# Tuning a nanobody against UPF0102 protein IL0423

Target, IL0423 from Idiomarina: MQEVVTGKRAELLSAEFLKKNNLTIICKNYRIDGGEVDIIARDGHYWVFCEVKFRDDESFAAVIEQIQPQQCRRIRYTARHYLLSNNIDEHTAAIRFDVIAIVGQPTKIEWFKDAF

Starting nanobody (VHH): EVQLVESGGGLVQPGGSLTLSCAASGFTSSIGIRAWYRQAPGKKRELVAGITRGGSTYYADSVKGRFTISRDNAKNSVYLQMNSLRAEDTAVYYCAAFSVGLGPSERSGRYWGQGTLVTVSS

A model of the two together, with the target as the first chain:
């Protein structure tokens, strides 16, 4: 019996995938009023803010169709709050917004760097 | 505002090659994803290839191994190298850009070029 992939499992798979790619996981499910970021990580000197998506079908088209400008603004707003709260100057820091798509069966992981 | 201008379409024989280009102008710094779509007569527009600012790529199964998308951030341009063209690749090809603007004069949204026709005919 194949195990159903859930949002929680998708986030766990994504974090492990990032670790295997030499990123350091800093925080998961960072939340404020007005938004959340699924994974915050370091990739060398980059601060990486990741959105995790789970889909049964093609992830790139789904990312385009699912991530609306308003959602992207909320994610960026939340990331700015995190940086400020940790005394990181957003104007001088290297910052990246990535999407990780967990797709289908067998499970595929697609990593879209600097997607928004 | 972001404006996109495609070029490079034309008539080519099966097995031939073409390179499509798309130049972007305006507020391009917030563009995270550039993509090529195509629409054949009587069919829905479909995603062909995409590339993120960070260089991650996507290809539809029907074009994998034959098409290559690339991005020149300094020139604000994307390219689609199309090899081993087939009759079923005949379509109007559209360049697309997806952006998130955060400043007061910046816009978020989906931007489309006017399209360039590719005809693959024996």

The target site has a largely helical stretch from A61 to R80, which includes I64, I67, P69, C72 and the basic R73 and R76, and a strand and loop from W111 to F116. All structures and binding effects described here come from computer predictions, not from experiments.

Each chain is numbered sequentially, without an antibody numbering scheme. Residues belong to the binder unless marked as the target's. Each variant is built on and compared with the baseline, the best design so far.

## Variant 1

Q: R34 in CDR1 has no consistent contact with the target, while S108 in CDR3 hydrogen-bonds to target R73. Do R34M and S108D together make the association less stable?

A: No, the predicted association becomes more stable, and both mutations enter the baseline. D108 forms a salt bridge with target R73, while M34 finds no regular partner. The charge pair is a plausible cause, but neither mutation is tested alone.

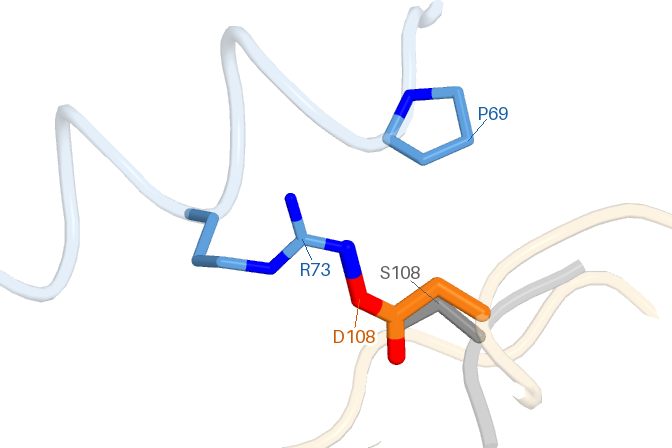
S108D beside target P69 and R73, with the old side chain in gray, the new one in orange and target residues in blue. Only one of the repeated predictions is pictured each time, with dashes for its possible hydrogen bonds; the text counts only contacts that most of the models share.

## Variant 2

Q: L102 in CDR3 rests against target R76. Does L102R improve binding, or is it a liability?

A: Neither; it is predicted to be neutral, so L102 stays. The arginine still lies against target R76, bringing like charges together. New hydrogen bonds to that residue from the V100 and G101 backbones may offset the repulsion.

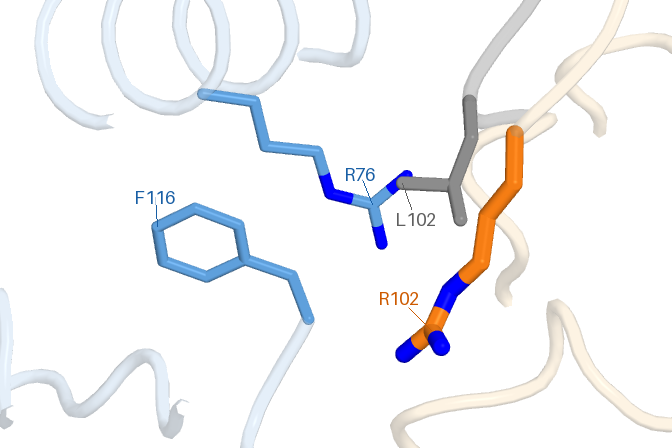
L102R with target R76 and F116.

## Variant 3

Q: R110 in CDR3 only grazes target I64, E65 and I67. Will the target be bound less tightly after R110W?

A: No, more tightly according to the prediction, and W110 joins the baseline. The tryptophan merely brushes target I64, so the contacts do not explain the gain.

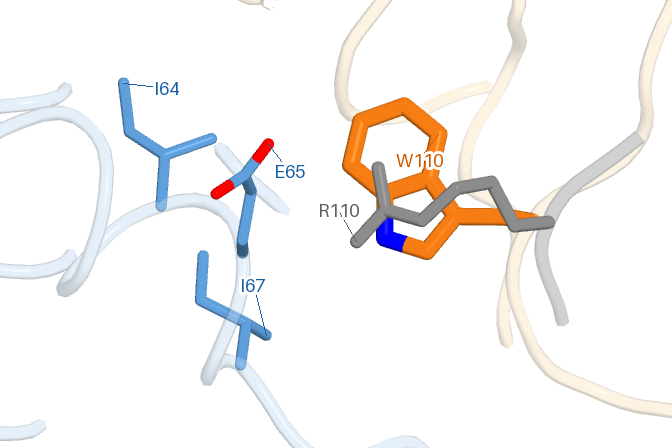
R110W with target I64, E65 and I67.

## Variant 4

Q: G103 in CDR3 makes only glancing contact with target R73. Does G103D make the association less stable?

A: No, the modelled association becomes more stable, and D103 is carried forward. Its contact with target R73 remains marginal, but an acid may be attracted to this arginine-rich helix from a distance. Elsewhere, I33 settles against target I64, L47 meets target E65, and Y58 shifts from target F60 to target F112.

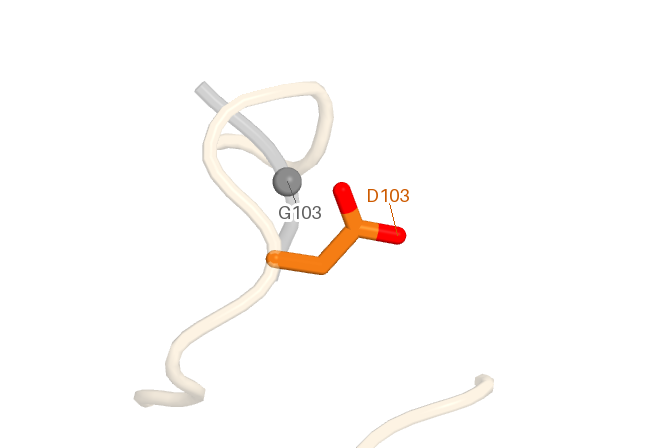
G103D, with no target residue near enough to draw.

## Variant 5

Q: G54 in CDR2 shares a backbone-to-backbone hydrogen bond with target K113. Does G54H improve binding, or is it a liability?

A: It is a predicted liability, and G54 stays. Histidine leans on target K113, but the backbone bond disappears, as does the one between R53 and target D114. Glycine, with no side chain, probably permits a loop shape that lets the two backbones pair.

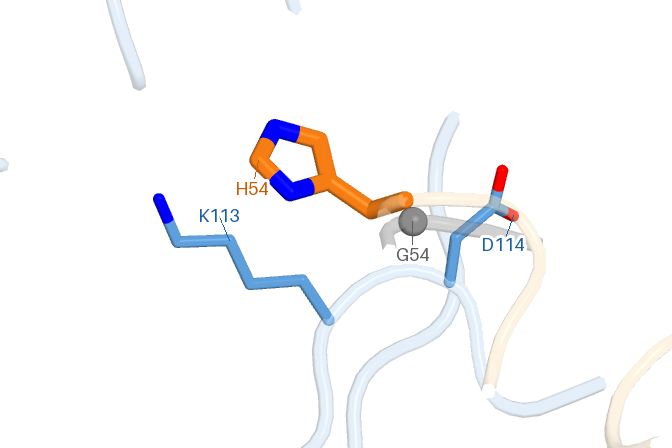
G54H with target K113 and D114.

## Variant 6

Q: I33 in CDR1 contacts target I64 and A115. T52 in CDR2 sits against target F112 and A115 and hydrogen-bonds to the backbone of target K113. Will the target be bound less tightly after I33L and T52D?

A: Yes, far less tightly in the model, and neither is kept. L33 trades target I64 for target F112. D52 retains the hydrogen bond but loses threonine's nonpolar contacts, and R53 and G54 lose their backbone pairing with the target. A charge may be poorly tolerated in this snug spot, though the two effects cannot be separated.

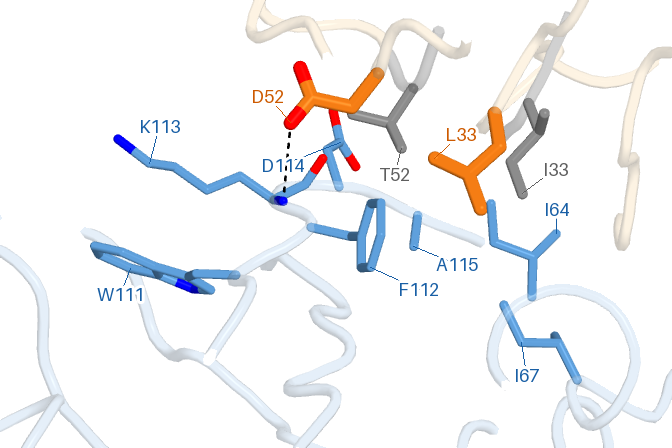
T52D and I33L with target I64, I67 and W111 through A115.

## Variant 7

Q: L102 now lies along target R76, Y77 and R80. Does L102I make the association less stable?

A: No, predicted stability is about the same, and the baseline stands. Isoleucine gives up those contacts, while its backbone hydrogen-bonds to target R73. Together with L102R, this suggests that leucine's exact fit is not essential.

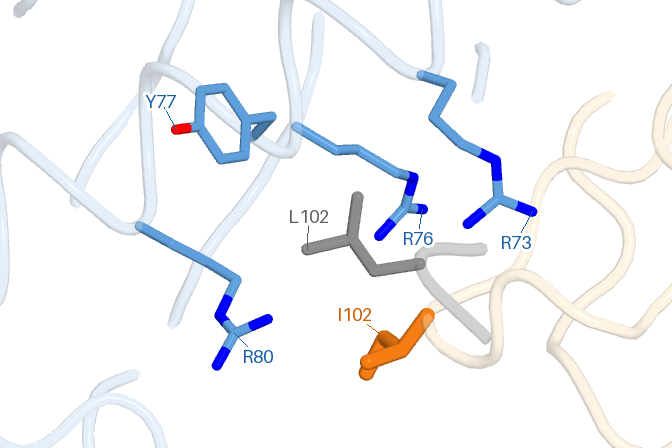
L102I with target R73, R76, Y77 and R80.

## Variant 8

Q: R53 in CDR2 lies against target D114, forming a salt bridge and a backbone-to-backbone hydrogen bond. Does R53H improve binding, or is it a liability?

A: Neither; the computed effect is neutral, so R53 remains. Histidine keeps the close contact and backbone bond and replaces the salt bridge with a hydrogen bond, while F98 loses touch with target F116. A polar partner for target D114 seems sufficient.

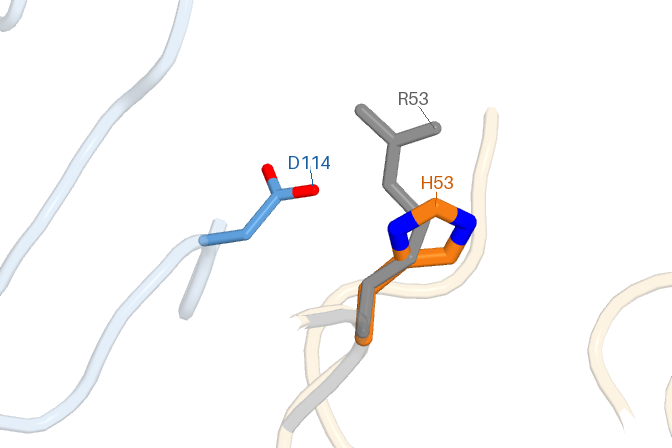
R53H with target D114.

## Variant 9

Q: F98 in CDR3 nestles among target I67, P69, C72 and F116. Will the target be bound less tightly after F98W?

A: Yes, predicted binding is far weaker, and F98 stays. Tryptophan reaches target Q68 but loses target F116, while I33, L47 and L102 part from target A115, E65 and Y77, respectively. The larger ring probably fits this hydrophobic patch only by disturbing the surrounding interface.

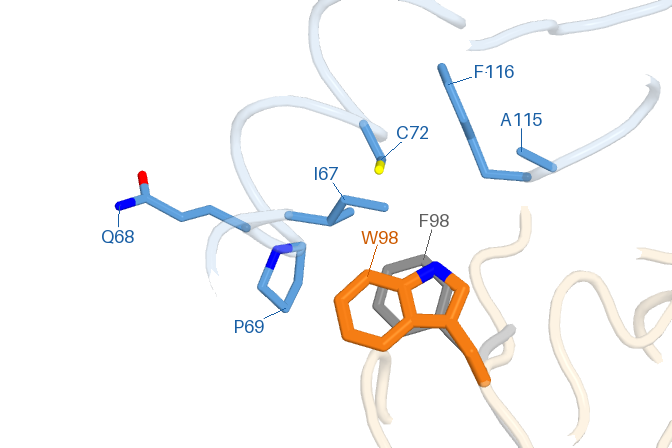
F98W with target I67, Q68, P69, C72, A115 and F116.

## Variant 10

Q: F98 occupies that hydrophobic patch, and D103 just skims target R73. Do F98L and D103G together make the association less stable?

A: Yes, the computed association becomes less stable, and both are dropped. L98 makes only faint contact with the patch, and G103 stays at the fringe of target R73. Leucine may be too small, but D103G also undoes an earlier gain, so either could be responsible.

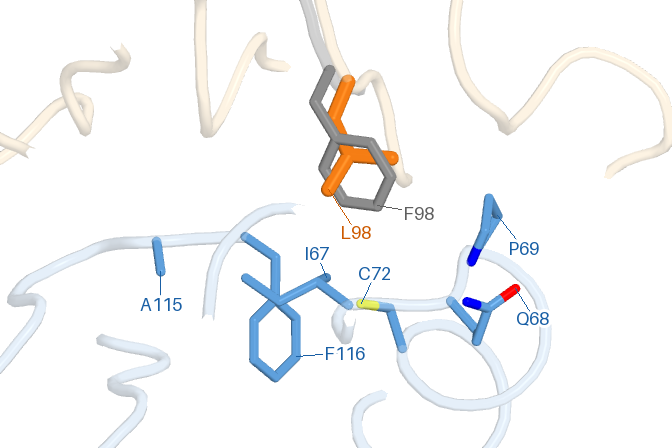
F98L with target I67, Q68, P69, C72, A115 and F116.

## Variant 11

Q: D103 has only its slight contact with target R73. Does D103N improve binding, or is it a liability?

A: It is a liability in the prediction, so D103 stays. Asparagine has no lasting contact, and L47, Y58 and L102 lose target E65, F112 and Y77, respectively. Because asparagine is similar in size but uncharged, the negative charge is probably what helps here.

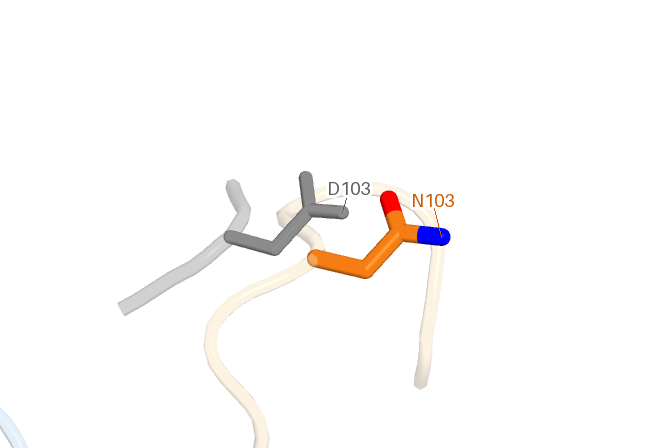
D103N, with no target residue within drawing range.

## Variant 12

Q: E106 in CDR3 lightly brushes target R73. Will the target be bound less tightly after E106D?

A: No, it is expected to be bound about equally tightly, and E106 remains. Aspartate makes similarly light contact, and the D103 backbone gains a hydrogen bond to target R73. With the charge preserved, side-chain length seems to matter little.

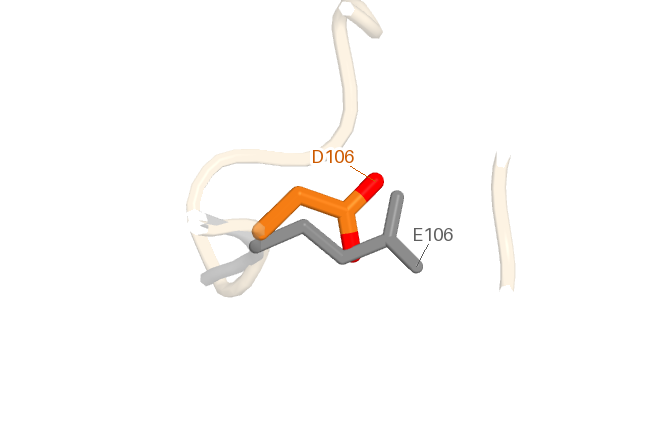
E106D, with no target residue close enough to show.

## Variant 13

Q: T52 fits against target F112 and A115 and bonds to the backbone of target K113. Does T52Q make the association less stable?

A: Yes, the predicted association is far less stable, and T52 is retained. The binder cannot be placed reliably, so its new contacts are unknown. As in the variant containing T52D, the likely problem is losing a compact residue that offers both a hydroxyl and a methyl group.

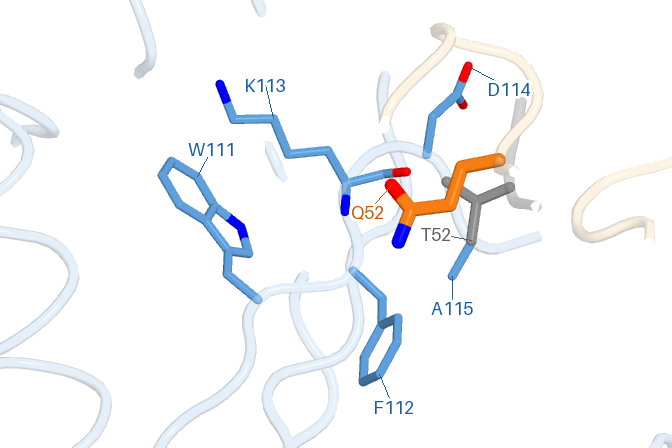
T52Q with target W111 through A115.

## Variant 14

Q: The F98 ring touches target I67, P69, C72 and F116. Does F98T improve binding, or is it a liability?

A: It is a large predicted liability, and the baseline is unchanged. Threonine holds on to target P69 alone. CDR2 contacts shift too, with T52 losing target F112 and its bond to target K113. A small polar side chain apparently cannot span the patch.

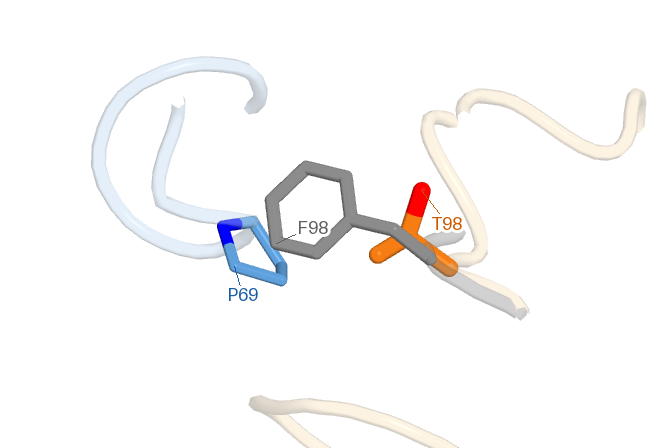
F98T with target P69, the old binder overlaid on the new pose.

## Variant 15

Q: G54 pairs its backbone with that of target K113. Will the target be bound less tightly after G54R?

A: Yes, less tightly in the model, so G54 stays. Arginine hydrogen-bonds to target Y46 and lies against target R96, K113 and D114, yet the backbone bond is gone. That loss, shared with G54H, probably outweighs the added contacts, and repulsion from target R96 may add to the cost.

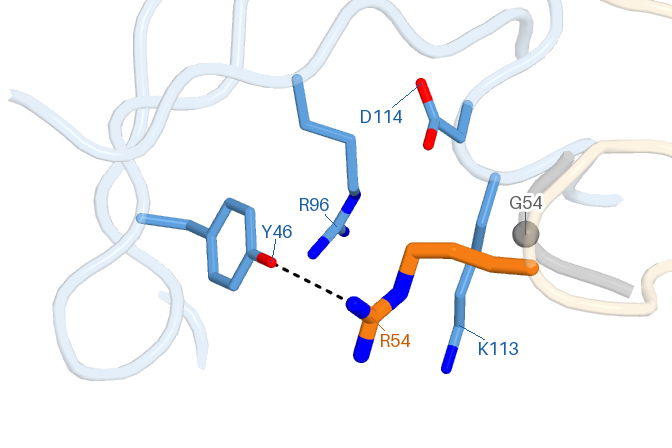
G54R with target Y46, R96, K113 and D114.

## Variant 16

Q: P104 in CDR3 is only just in reach of target R73. Does P104E make the association less stable?

A: Yes, predicted stability falls, and P104 is kept. Glutamate gains no firmer hold on target R73, while I33 loses target I64 and F98 loses target F116. Proline's rigid ring may support the loop's shape, a role that an extra acid cannot fill.

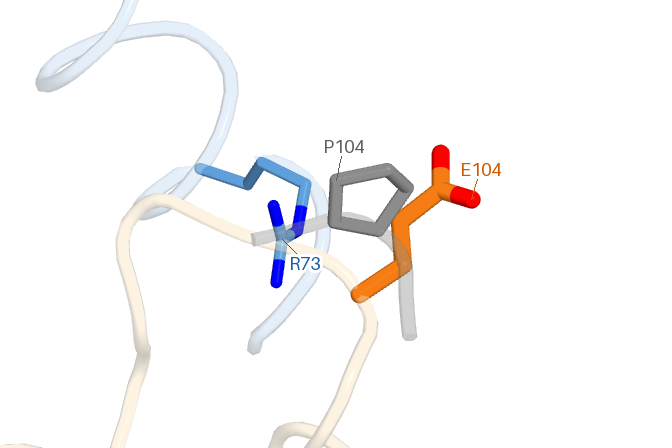
P104E with target R73.

## Variant 17

Q: G54 bonds to the backbone of target K113, and D108 forms a salt bridge with target R73. Does combining G54R with D108E improve binding, or is it a liability?

A: It is a severe predicted liability, and neither mutation is adopted. The modelled arrangement is too uncertain to assign contacts. G54R alone costs less, which hints that the longer acid adds to the damage, at least in this combination.

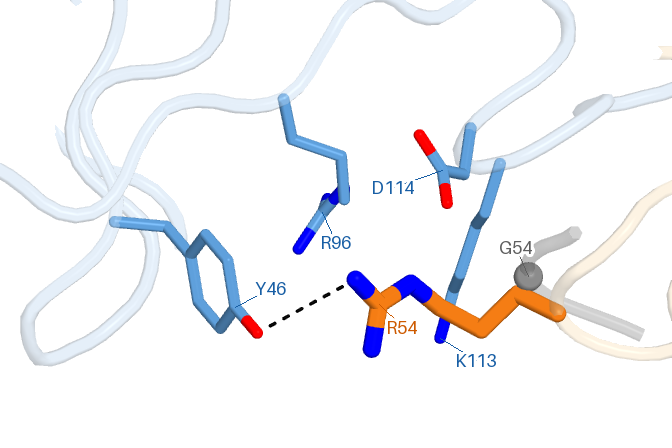
The G54R mutation of this pair, with target Y46, R96, K113 and D114.

## Variant 18

Q: R53 engages target D114 through both backbone and side chain, and F98 sits among target I67, P69, C72 and F116. Will the target be bound less tightly after R53Q and F98Y?

A: Yes, computed binding is weaker, and the baseline stands. Like histidine, Q53 swaps the salt bridge for a hydrogen bond. Y98 hydrogen-bonds to the backbone of target I67 but loses target F116. Earlier variants make the tyrosine the likelier cause, although this pair does not isolate it.

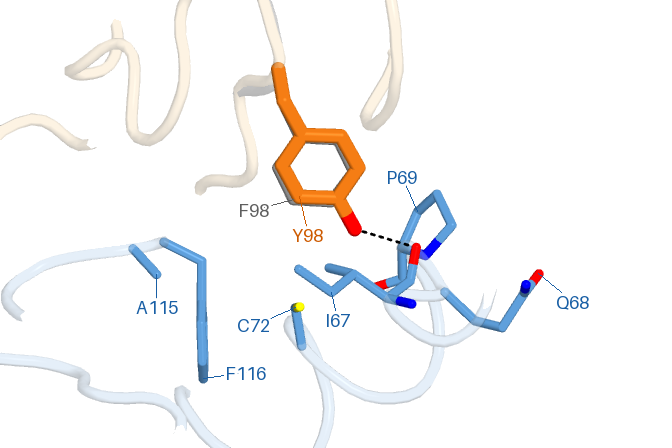
F98Y with target I67, Q68, P69, C72, A115 and F116.

## Variant 19

Q: G54 bonds to the backbone of target K113, while Y58, also in CDR2, covers target A61, I64 and F112. Do G54N and Y58V together make the association less stable?

A: Yes, it is predicted to be less stable, and both are dropped. N54 touches target K113 without the backbone bond, and V58 exchanges target I64 for target F60. Losing either the glycine or the broad aromatic ring could account for the decline.

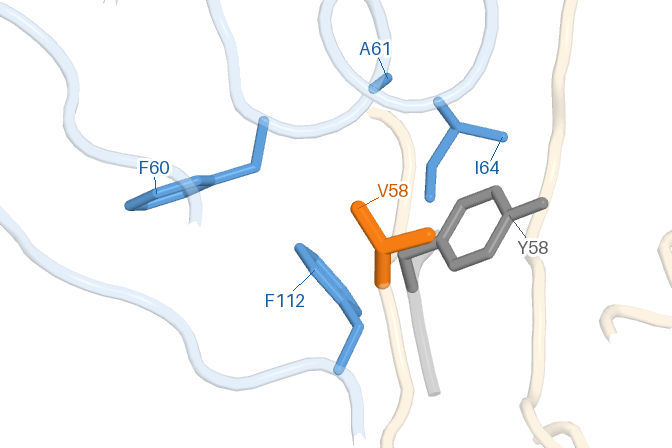
Y58V with target F60, A61, I64 and F112.

## The resulting design

The best design is variant 4, which carries R34M, G103D, S108D and R110W. It is predicted to bind far better than the starting nanobody, and its interface is modelled with confidence.

Final sequence: EVQLVESGGGLVQPGGSLTLSCAASGFTSSIGIMAWYRQAPGKKRELVAGITRGGSTYYADSVKGRFTISRDNAKNSVYLQMNSLRAEDTAVYYCAAFSVGLDPSERDGWYWGQGTLVTVSS

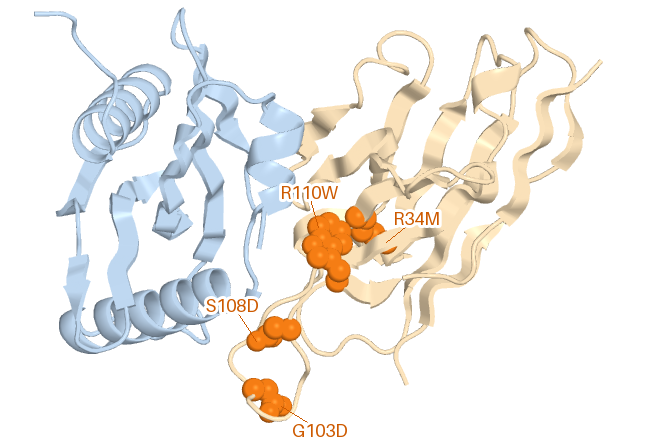
The whole final complex, with the target in pale blue, the binder in pale orange and side chains that differ from the start as orange spheres.

## What this target wants from a binder

Along the target's W111 to A115 segment, the predictions favor a closely fitting CDR2. That means compact threonine at binder position 52, a side chain at 53 that can bond to target D114 (arginine or histidine), and glycine at 54 to preserve backbone pairing. S56 adds hydrogen bonds to the target backbone, Y37 bonds to target E65, and I33, L47 and Y58 supply the surrounding contacts, though none of these is varied alone.

At the hydrophobic patch of target I67, P69, C72 and F116, they favor phenylalanine at binder position 98, with V100 alongside. Near target R73 they favor negative charge: aspartate at 103 and probably at 108, whose benefit is seen only together with M34. Tryptophan is preferred to arginine at 110 for reasons that remain unclear, while positions 102 and 106 tolerate the mutations tried.

The predictions argue against a longer or charged residue at 52, adding a side chain at 54, a bulkier or smaller residue at 98, removing the charge at 103, and trading P104 for another acid.